The binder covers a largely acidic patch on a Halobacterial output domain-containing protein from Halobacteria. Loops and short helical segments form this surface, mixing aspartates and glutamates with arginines and a few nonpolar side chains.

Target sequence: MTEDIPQPAPEPYEPGNEVRIYIADDDPDSQHHDTRAVVVDRFKDSLGEETGRTLDAYSYRLKDASTNELLHVQFRHPDLAPFEDE

The starting design is a helical minibinder of 94 residues: NESEEELKEFKEEVEELKERIAMEAKEMVKELQEKAKKSPEGQERLEQAQKLFVKMYKYFERAIFSEGLSLAQKEELVMAALMLYMMMIAIAAQ

Backbone model:
């Protein structure tokens, strides 16, 4: 089943990029859904090789764009969409 | 207090389970990648399986590493991860 949802960027985000957290209601981190955030750090592991999608390897430490406070959890690339179009 | 020792044992068991399941999921993706070359239906199944894999992995990681969750909440995450794995199996079986 396909739904209209914001798509992740086609390339890894960089520190300083603004993103929007877009995750499902049943996600354990759903309280952060629709939060506008700024990338603080990027991390890479081997998951992209395991799933066969290169971008799945990336996770991000984010800060809330309005409060400037770090979020307690990190998010994988598919959970994020660009805040502004490029 | 047995809850602290139980939590440590839980984390170790879940890490082992995650490692085994991730290996199986990787093999399923490899098979689906070959089928994706042969038909549009194969490509759709591959994409579904890849999305499920990432979500499953996320739930395992939360169960293992989250400091703010109770053991019961962590168990719910593991059960959800296993449900996602079973969905991957169903997709791979066609």
């Amino acid at each position: 089943m396909t739904e209209d949802i914001p798509q992740p960027a086609p390339e890894p985000y960089e520190p300083g990029n603004e993103v929007r957290i877009y995750i499902a209601d049943d996600d354990p981190d759903s309280q952060h859904h629709d939060t506008r955030a700024v990338v603080v750090d990027r991390f890479k592991d081997s998951l992209g090789e395991e799933t066969g999608r290169t971008l799945d390897a990336y996770s991000y430490r984010l800060k809330d764009a309005s409060t400037n406070e770090l979020l307690h959890v990190q998010f994988r690339h598919p959970d994020l969409a660009p805040f502004e179009d490029e | 207090n047995e809850s602290e020792e139980e939590l440590k044992e839980f984390k170790e068991e879940v890490e082992e389970l995650k490692e085994r399941i991730a290996m199986e999921a990787k093999e399923m993706v490899k098979e689906l990648q070959e089928k994706a070359k042969k038909s549009p239906e194969g490509q759709e199944r591959l994409e579904q399986a890849q999305k499920l894999f990432v979500k499953m992995y996320k739930y395992f990681e939360r169960a293992i590493f989250s400091e703010g969750l109770s053991l019961a909440q962590k168990e719910e995450l593991v059960m959800a991860a296993l449900m996602l794995y079973m969905m991957m199996i169903a997709i791979a079986a066609q």

All structures here, and all verdicts on whether binding goes up, goes down or holds steady, come from computation rather than measurement. Each round makes replacements in the baseline, the best binder so far.

Q: Y57, on the binder's second helix, rests against target L47, while L71 on the third has no stable target contact. What does Y57→F + L71→K do?

A: Predicted affinity is much lower. No reliable bound structure emerges, so contacts cannot show whether the lost hydroxyl or the added charge is responsible.

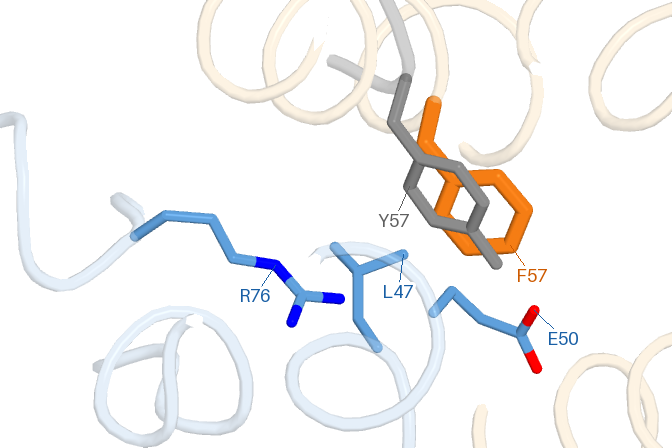
Y57→F, with the old side chain in gray, the new one in orange, and target L47, E50 and R76 in blue. Here and below, any dashes link polar atoms that lie close in one sampled model; the text follows the consensus of the predictions, so the two can differ.

Q: On the second helix, K51 grazes target R53, and F53 lies across target L47, E50 and T51. How does K51→D + F53→A fare?

A: The pair is computed to be unfavorable. D51 forms a salt bridge with target R53, but A53 hardly reaches target T51. Losing the ring probably outweighs the improved charge match.

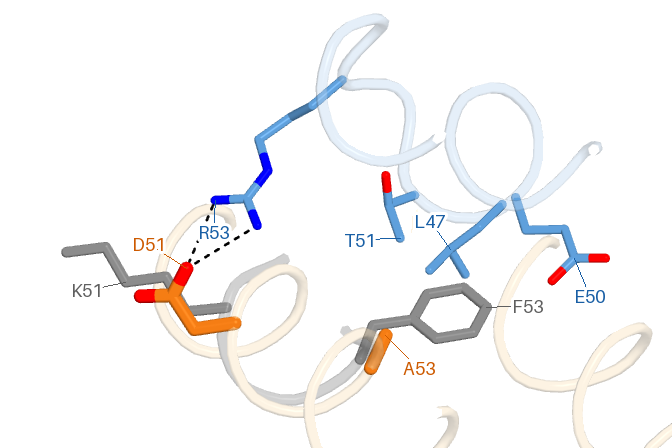
K51→D + F53→A beside target L47, E50, T51 and R53.

Q: Binder Q50 hydrogen-bonds to the backbone of target T51 and leans on target R53, which binder K51 grazes. What about Q50→R + K51→D?

A: Predicted affinity is higher, and this becomes the baseline. R50 keeps the backbone bond and lies along target T51, G52 and R53. Binder D51 and E47 both form salt bridges with target R53, plausibly offsetting the repulsion between the arginines.

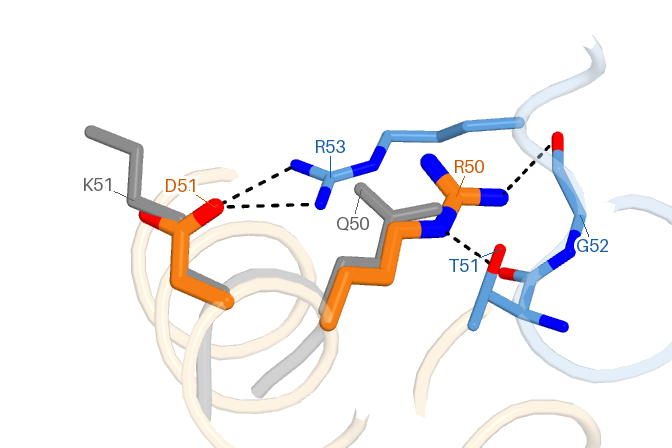
Q50→R + K51→D beside target T51, G52 and R53.

Q: Binder Y57 now touches target L47 and R76, while third-helix L84 has no lasting target contact. What follows from Y57→W + L84→N?

A: The change is computed to be favorable, and both replacements are kept. W57 sits against target L47 and E50 and hydrogen-bonds to target D45. An indole's broad face and NH donor seem suited to this mixed surface, though N84 may contribute.

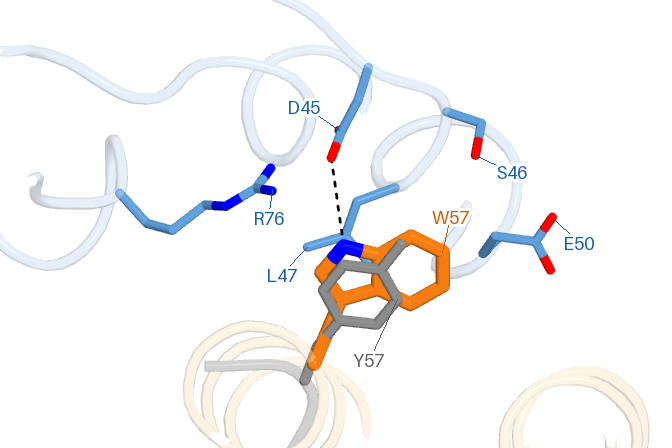
Y57→W near target D45, L47, E50 and R76.

Q: Binder D51 pairs with target R53, and binder W57 engages target D45, L47 and E50. What happens with D51→W + W57→I?

A: Predicted affinity is far lower. W51 only brushes target R53, which also loses its bridge to binder E47, and I57 retains just target L47. The missing polar bonds are a likely cause.

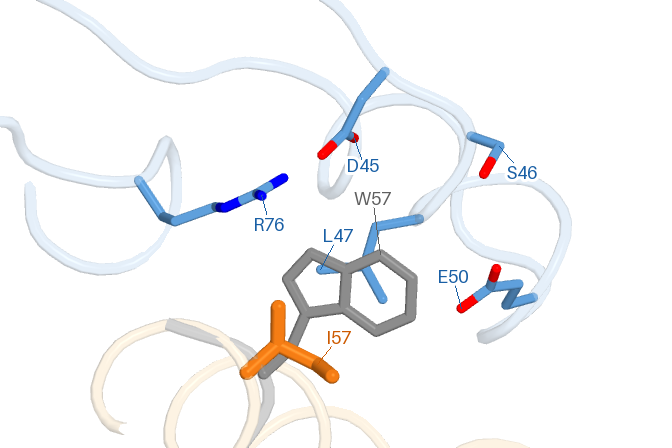
W57→I near target D45, L47 and E50.

Q: On the third helix, L77 touches target P28, and Y85 has no consistent target partner. How does L77→S + Y85→H compare?

A: It has higher predicted affinity and becomes the baseline. Neither new residue holds a target contact, although binder R62 settles against target D29. The contacts do not clearly explain the gain.

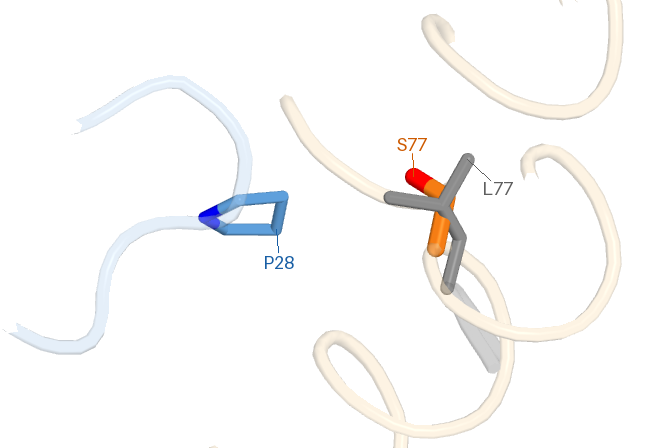
L77→S beside target P28.

Q: Binder F53 covers target L47, E50 and T51, while binder K58 bridges target D27 and D79 and touches target R76. What does F53→V + K58→M bring?

A: It is computed to be strongly unfavorable. V53 reaches only target T51, and neutral M58 makes glancing contacts. Binder K55 takes over the bridges to both aspartates, apparently without making up the loss.

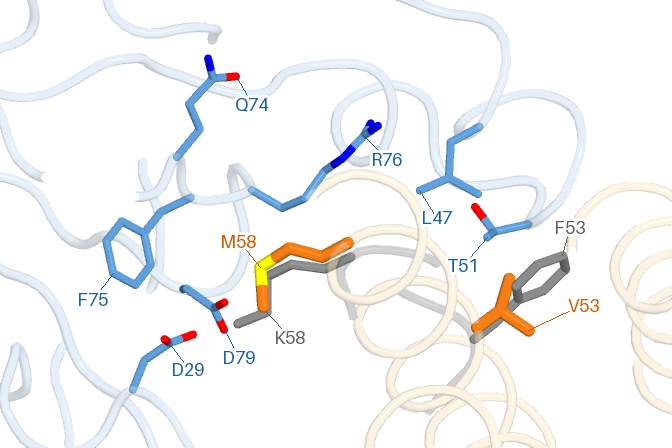
F53→V + K58→M among target L47, T51, R76 and D79.

Q: Binder V54 nestles among target L47, D56, R76 and P78, while first-helix E31 has no regular target contact. What is the effect of E31→A + V54→I?

A: Much lower predicted affinity results. I54 loses target P78 but keeps the other neighbors. The extra carbon may fit poorly, though so small a contact change leaves the drop partly unexplained.

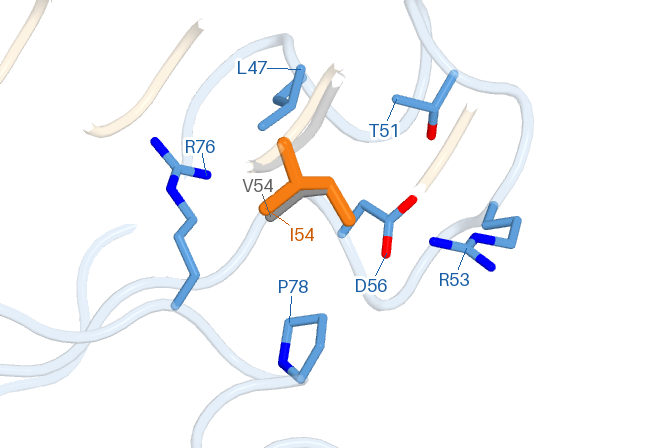
V54→I among target L47, D56, R76 and P78.

Q: With binder V54 in that same niche and third-helix A80 skimming target P28, what comes of V54→T + A80→G?

A: Predicted affinity is far lower. T54 hydrogen-bonds to target D56 but loses target R76, and G80 has no stable contact. The site may prefer a nonpolar group, and glycine may weaken the helix.

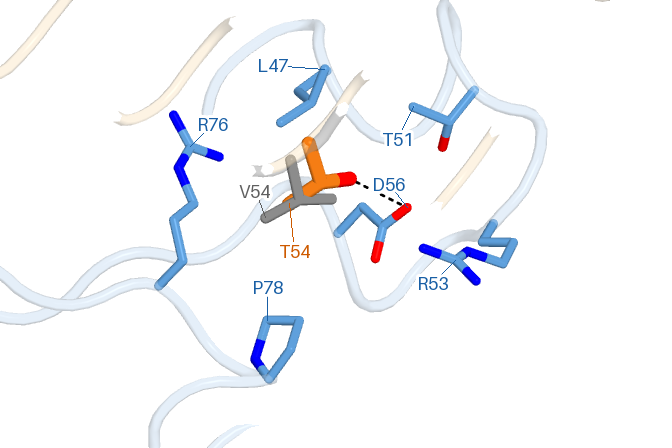
V54→T among target L47, D56, R76 and P78.

Q: Binder R50 bonds to the backbone of target T51 and flanks target R53, while binder S66, in a loop, brushes target H72 and V73. What about R50→Q + S66→H?

A: This is computed to be unfavorable. Q50 keeps the backbone bond and H66 meets target V73, but binder E47 loses its bridge to target R53, which may account for the decline.

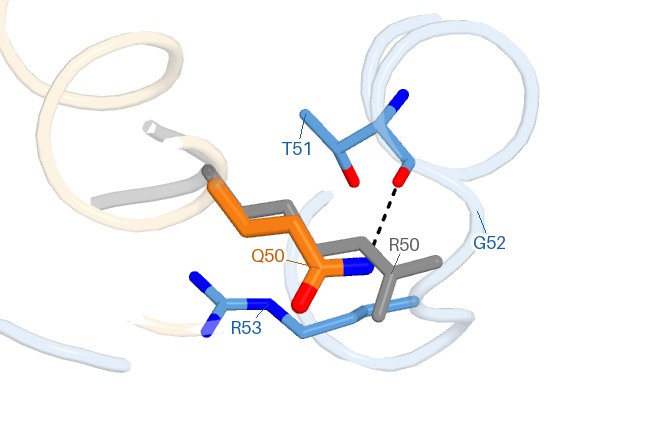
R50→Q beside target T51, G52 and R53.

Q: Binder R50 contacts target T51 and R53, and binder W57 spans target D45, L47 and E50. Where does R50→Y + W57→I lead?

A: To lower predicted affinity. Y50 preserves the backbone bond, whereas I57 gives up target D45 and E50. Binder F53 and V54 also lose some packing, suggesting a looser central fit.

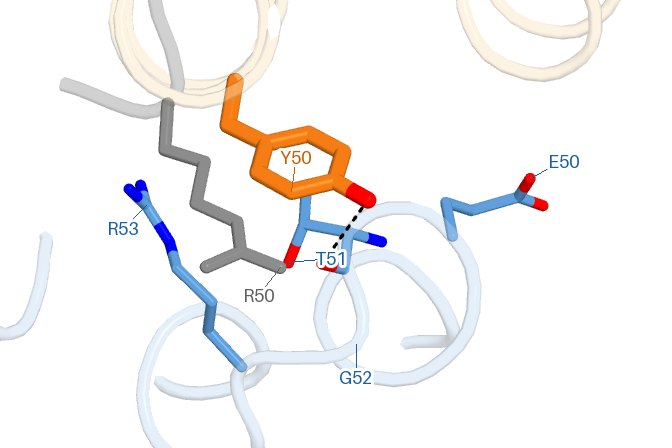
R50→Y beside target E50, T51, G52 and R53.

Q: First-helix V29 lightly touches target E50 and T51, and binder V54 fills its niche by target L47 and P78. How does V29→H + V54→Y turn out?

A: The pair is computed to be very unfavorable, despite new hydrogen bonds from H29 to the backbone of target E50 and from Y54 to target D79. Binder E47 and R50 both lose target R53, perhaps because the added bulk shifts the helix.

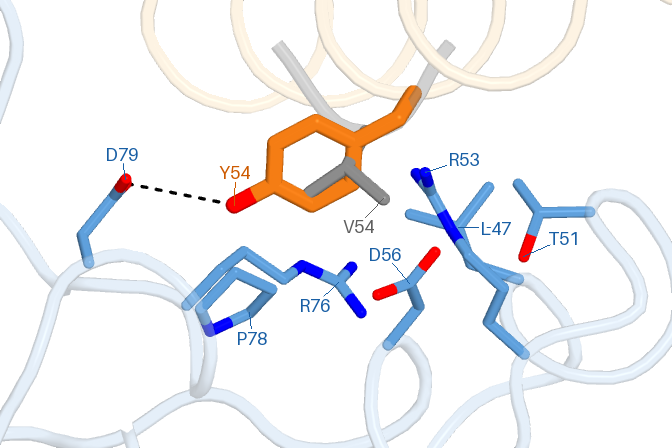
V54→Y among target L47, D56, R76, P78 and D79.

Q: Binder V29 skims target E50 and T51, and binder R50 bonds to the latter's backbone. What does V29→S + R50→S do?

A: Predicted affinity is lower. S29 stays marginal, and S50 touches target R53 but lacks the backbone bond, probably because serine is too short.

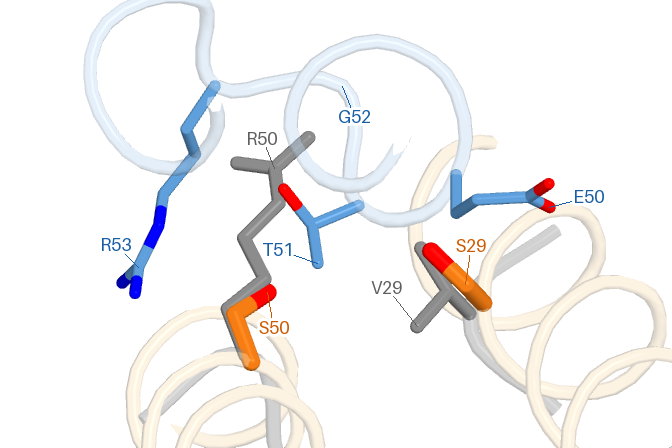
V29→S + R50→S near target E50, T51 and R53.

Q: Toward opposite ends of the second helix, R50 bonds to target T51 and R62 forms a salt bridge with target D29. What follows from R50→L + R62→M?

A: It is computed to be strongly unfavorable. L50 lies against target T51 and R53, and M62 against target P28 and D29. Nonpolar contact seems a poor substitute for the hydrogen bond and charge pair.

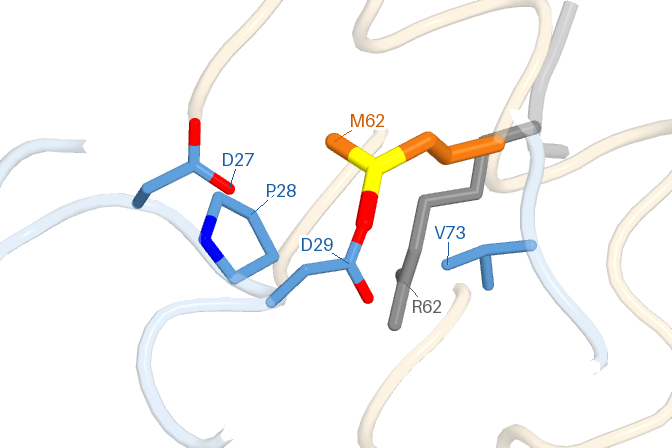
R62→M near target D27, P28, D29 and V73.

Q: Binder D51 pairs with target R53, while binder E61 pairs with target R76 close to the like-charged target D45. How does D51→I + E61→M fare?

A: Its predicted affinity is lower. I51 scarcely reaches target R53, and M61 has no lasting contact. The bridges appear to be worth more than any relief from repulsion.

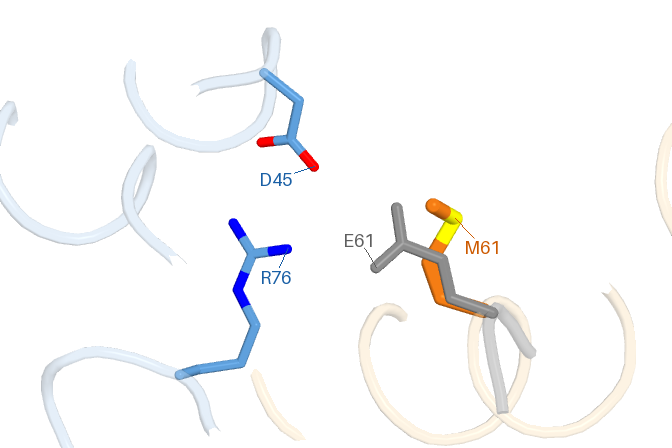
E61→M near target D45 and R76.

Q: Binder Y59 hydrogen-bonds to target D27 and rests on target P28, while binder S77 has no stable target partner. What happens with Y59→L + S77→A?

A: Predicted affinity is much lower. L59 keeps only target P28, A77 stays unengaged, and binder R62 fits less closely against target D29. A weaker hold on this acidic loop is the likely reason.

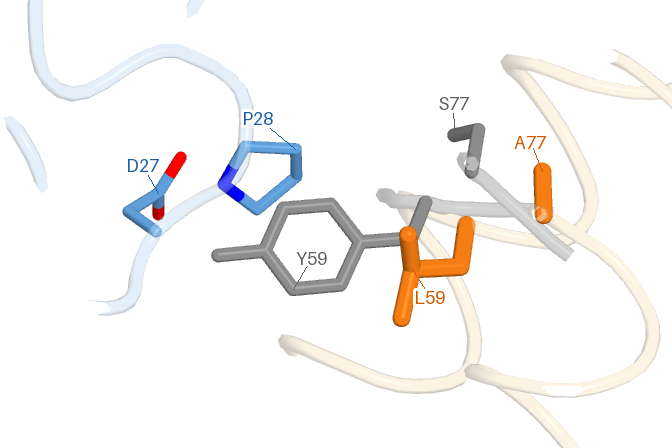
Y59→L + S77→A beside target D27 and P28.

Q: Binder V54 sits among target L47, D56, R76 and P78, and binder R62 pairs with target D29. What does V54→K + R62→W bring?

A: The change is computed to be highly unfavorable. K54 bridges to target D79 but retains only target P78 from the niche. W62 just grazes target D29, and binder Y59 loses target D27. The new bridge presumably cannot repay these losses.

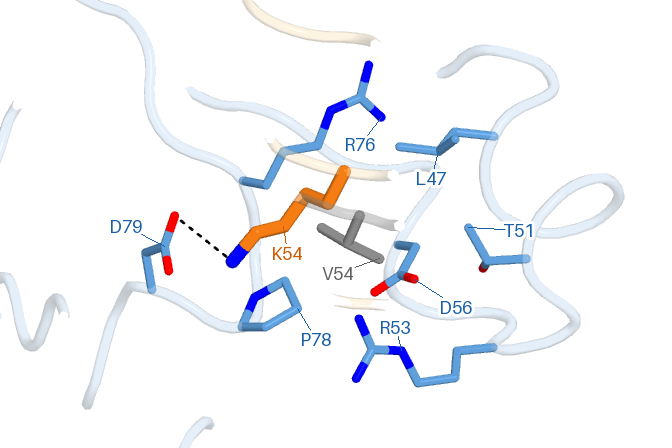
V54→K among target L47, D56, P78 and D79.

Q: Binder R62 bridges to target D29, and binder S66 lightly meets target H72 and V73. What is the effect of R62→M + S66→V?

A: Predicted affinity is far lower. M62 only skims target P28 and D29, V66 has no steady partner, and binder W57 and Y59 lose their hydrogen bonds to the target. Both rounds with M62 suggest that the positive charge matters, though neither isolates it.

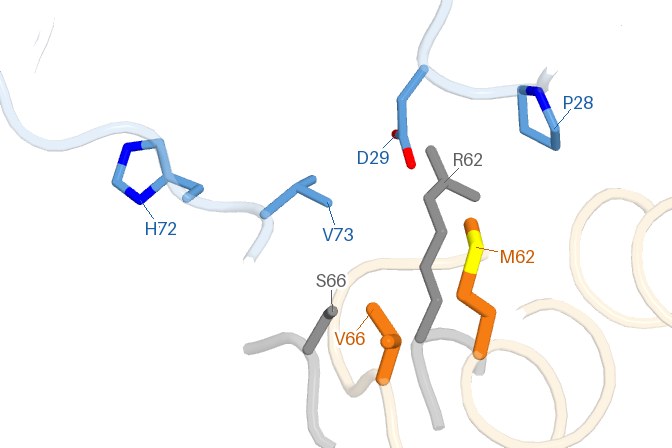
R62→M + S66→V near target P28, D29, H72 and V73.

Q: Binder Y59 holds target D27 and P28, and binder E61 pairs with target R76 near target D45. What about Y59→K + E61→R?

A: This is computed to be very unfavorable. K59 touches target P28 without bonding to target D27, and R61 faces the like charge of target R76. Even on an acidic surface, positive charge seems to help only where it finds a partner.

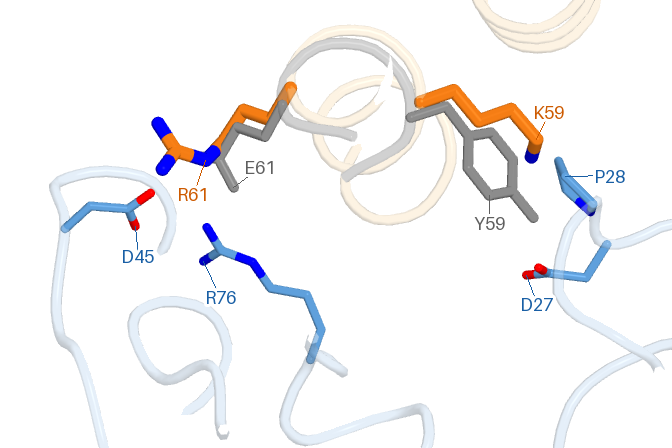
Y59→K + E61→R near target D27, P28, D45 and R76.

The best design overall carries Q50→R + K51→D + Y57→W + L77→S + L84→N + Y85→H. Its interface is modelled with confidence, and its predicted affinity is much higher than the starting design's.

Final sequence: NESEEELKEFKEEVEELKERIAMEAKEMVKELQEKAKKSPEGQERLEQARDLFVKMWKYFERAIFSEGLSLAQKEESVMAALMNHMMMIAIAAQ

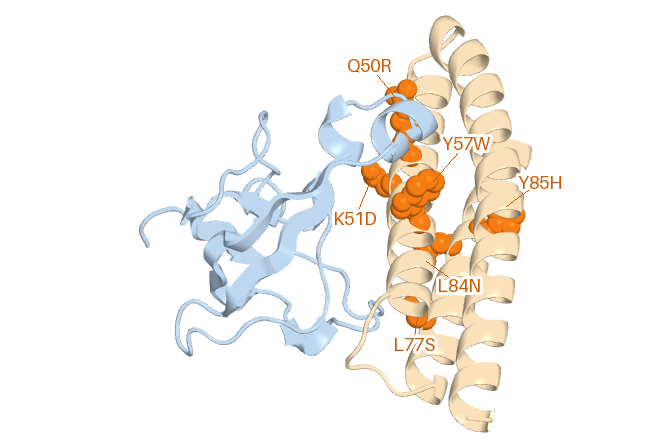
The final complex, with the target in pale blue, the binder in pale orange and the side chains that differ from the start as orange spheres.

Because replacements came in pairs, each position's preference is an inference. The predictions favor an interface carried by the binder's second helix, with aromatic F53, small nonpolar V54 and W57 gathered around target L47, and the indole also bonding to target D45. Binder Y59 supplies a ring and hydroxyl for target P28 and D27, and the long donor R50 reaches the backbone of target T51.

Around this center, the predictions favor locally matched charges. Binder K58 meets target D27 and D79, binder R62 meets target D29, and binder K26 meets target E50. The target's arginines call for acids: binder E47 and D51 for target R53, and binder E61 for target R76. The computed results argue against shrinking the aromatic residues, adding bulk or polarity at binder position 54, and neutralizing or reversing the charges at binder positions 51, 58, 61 and 62.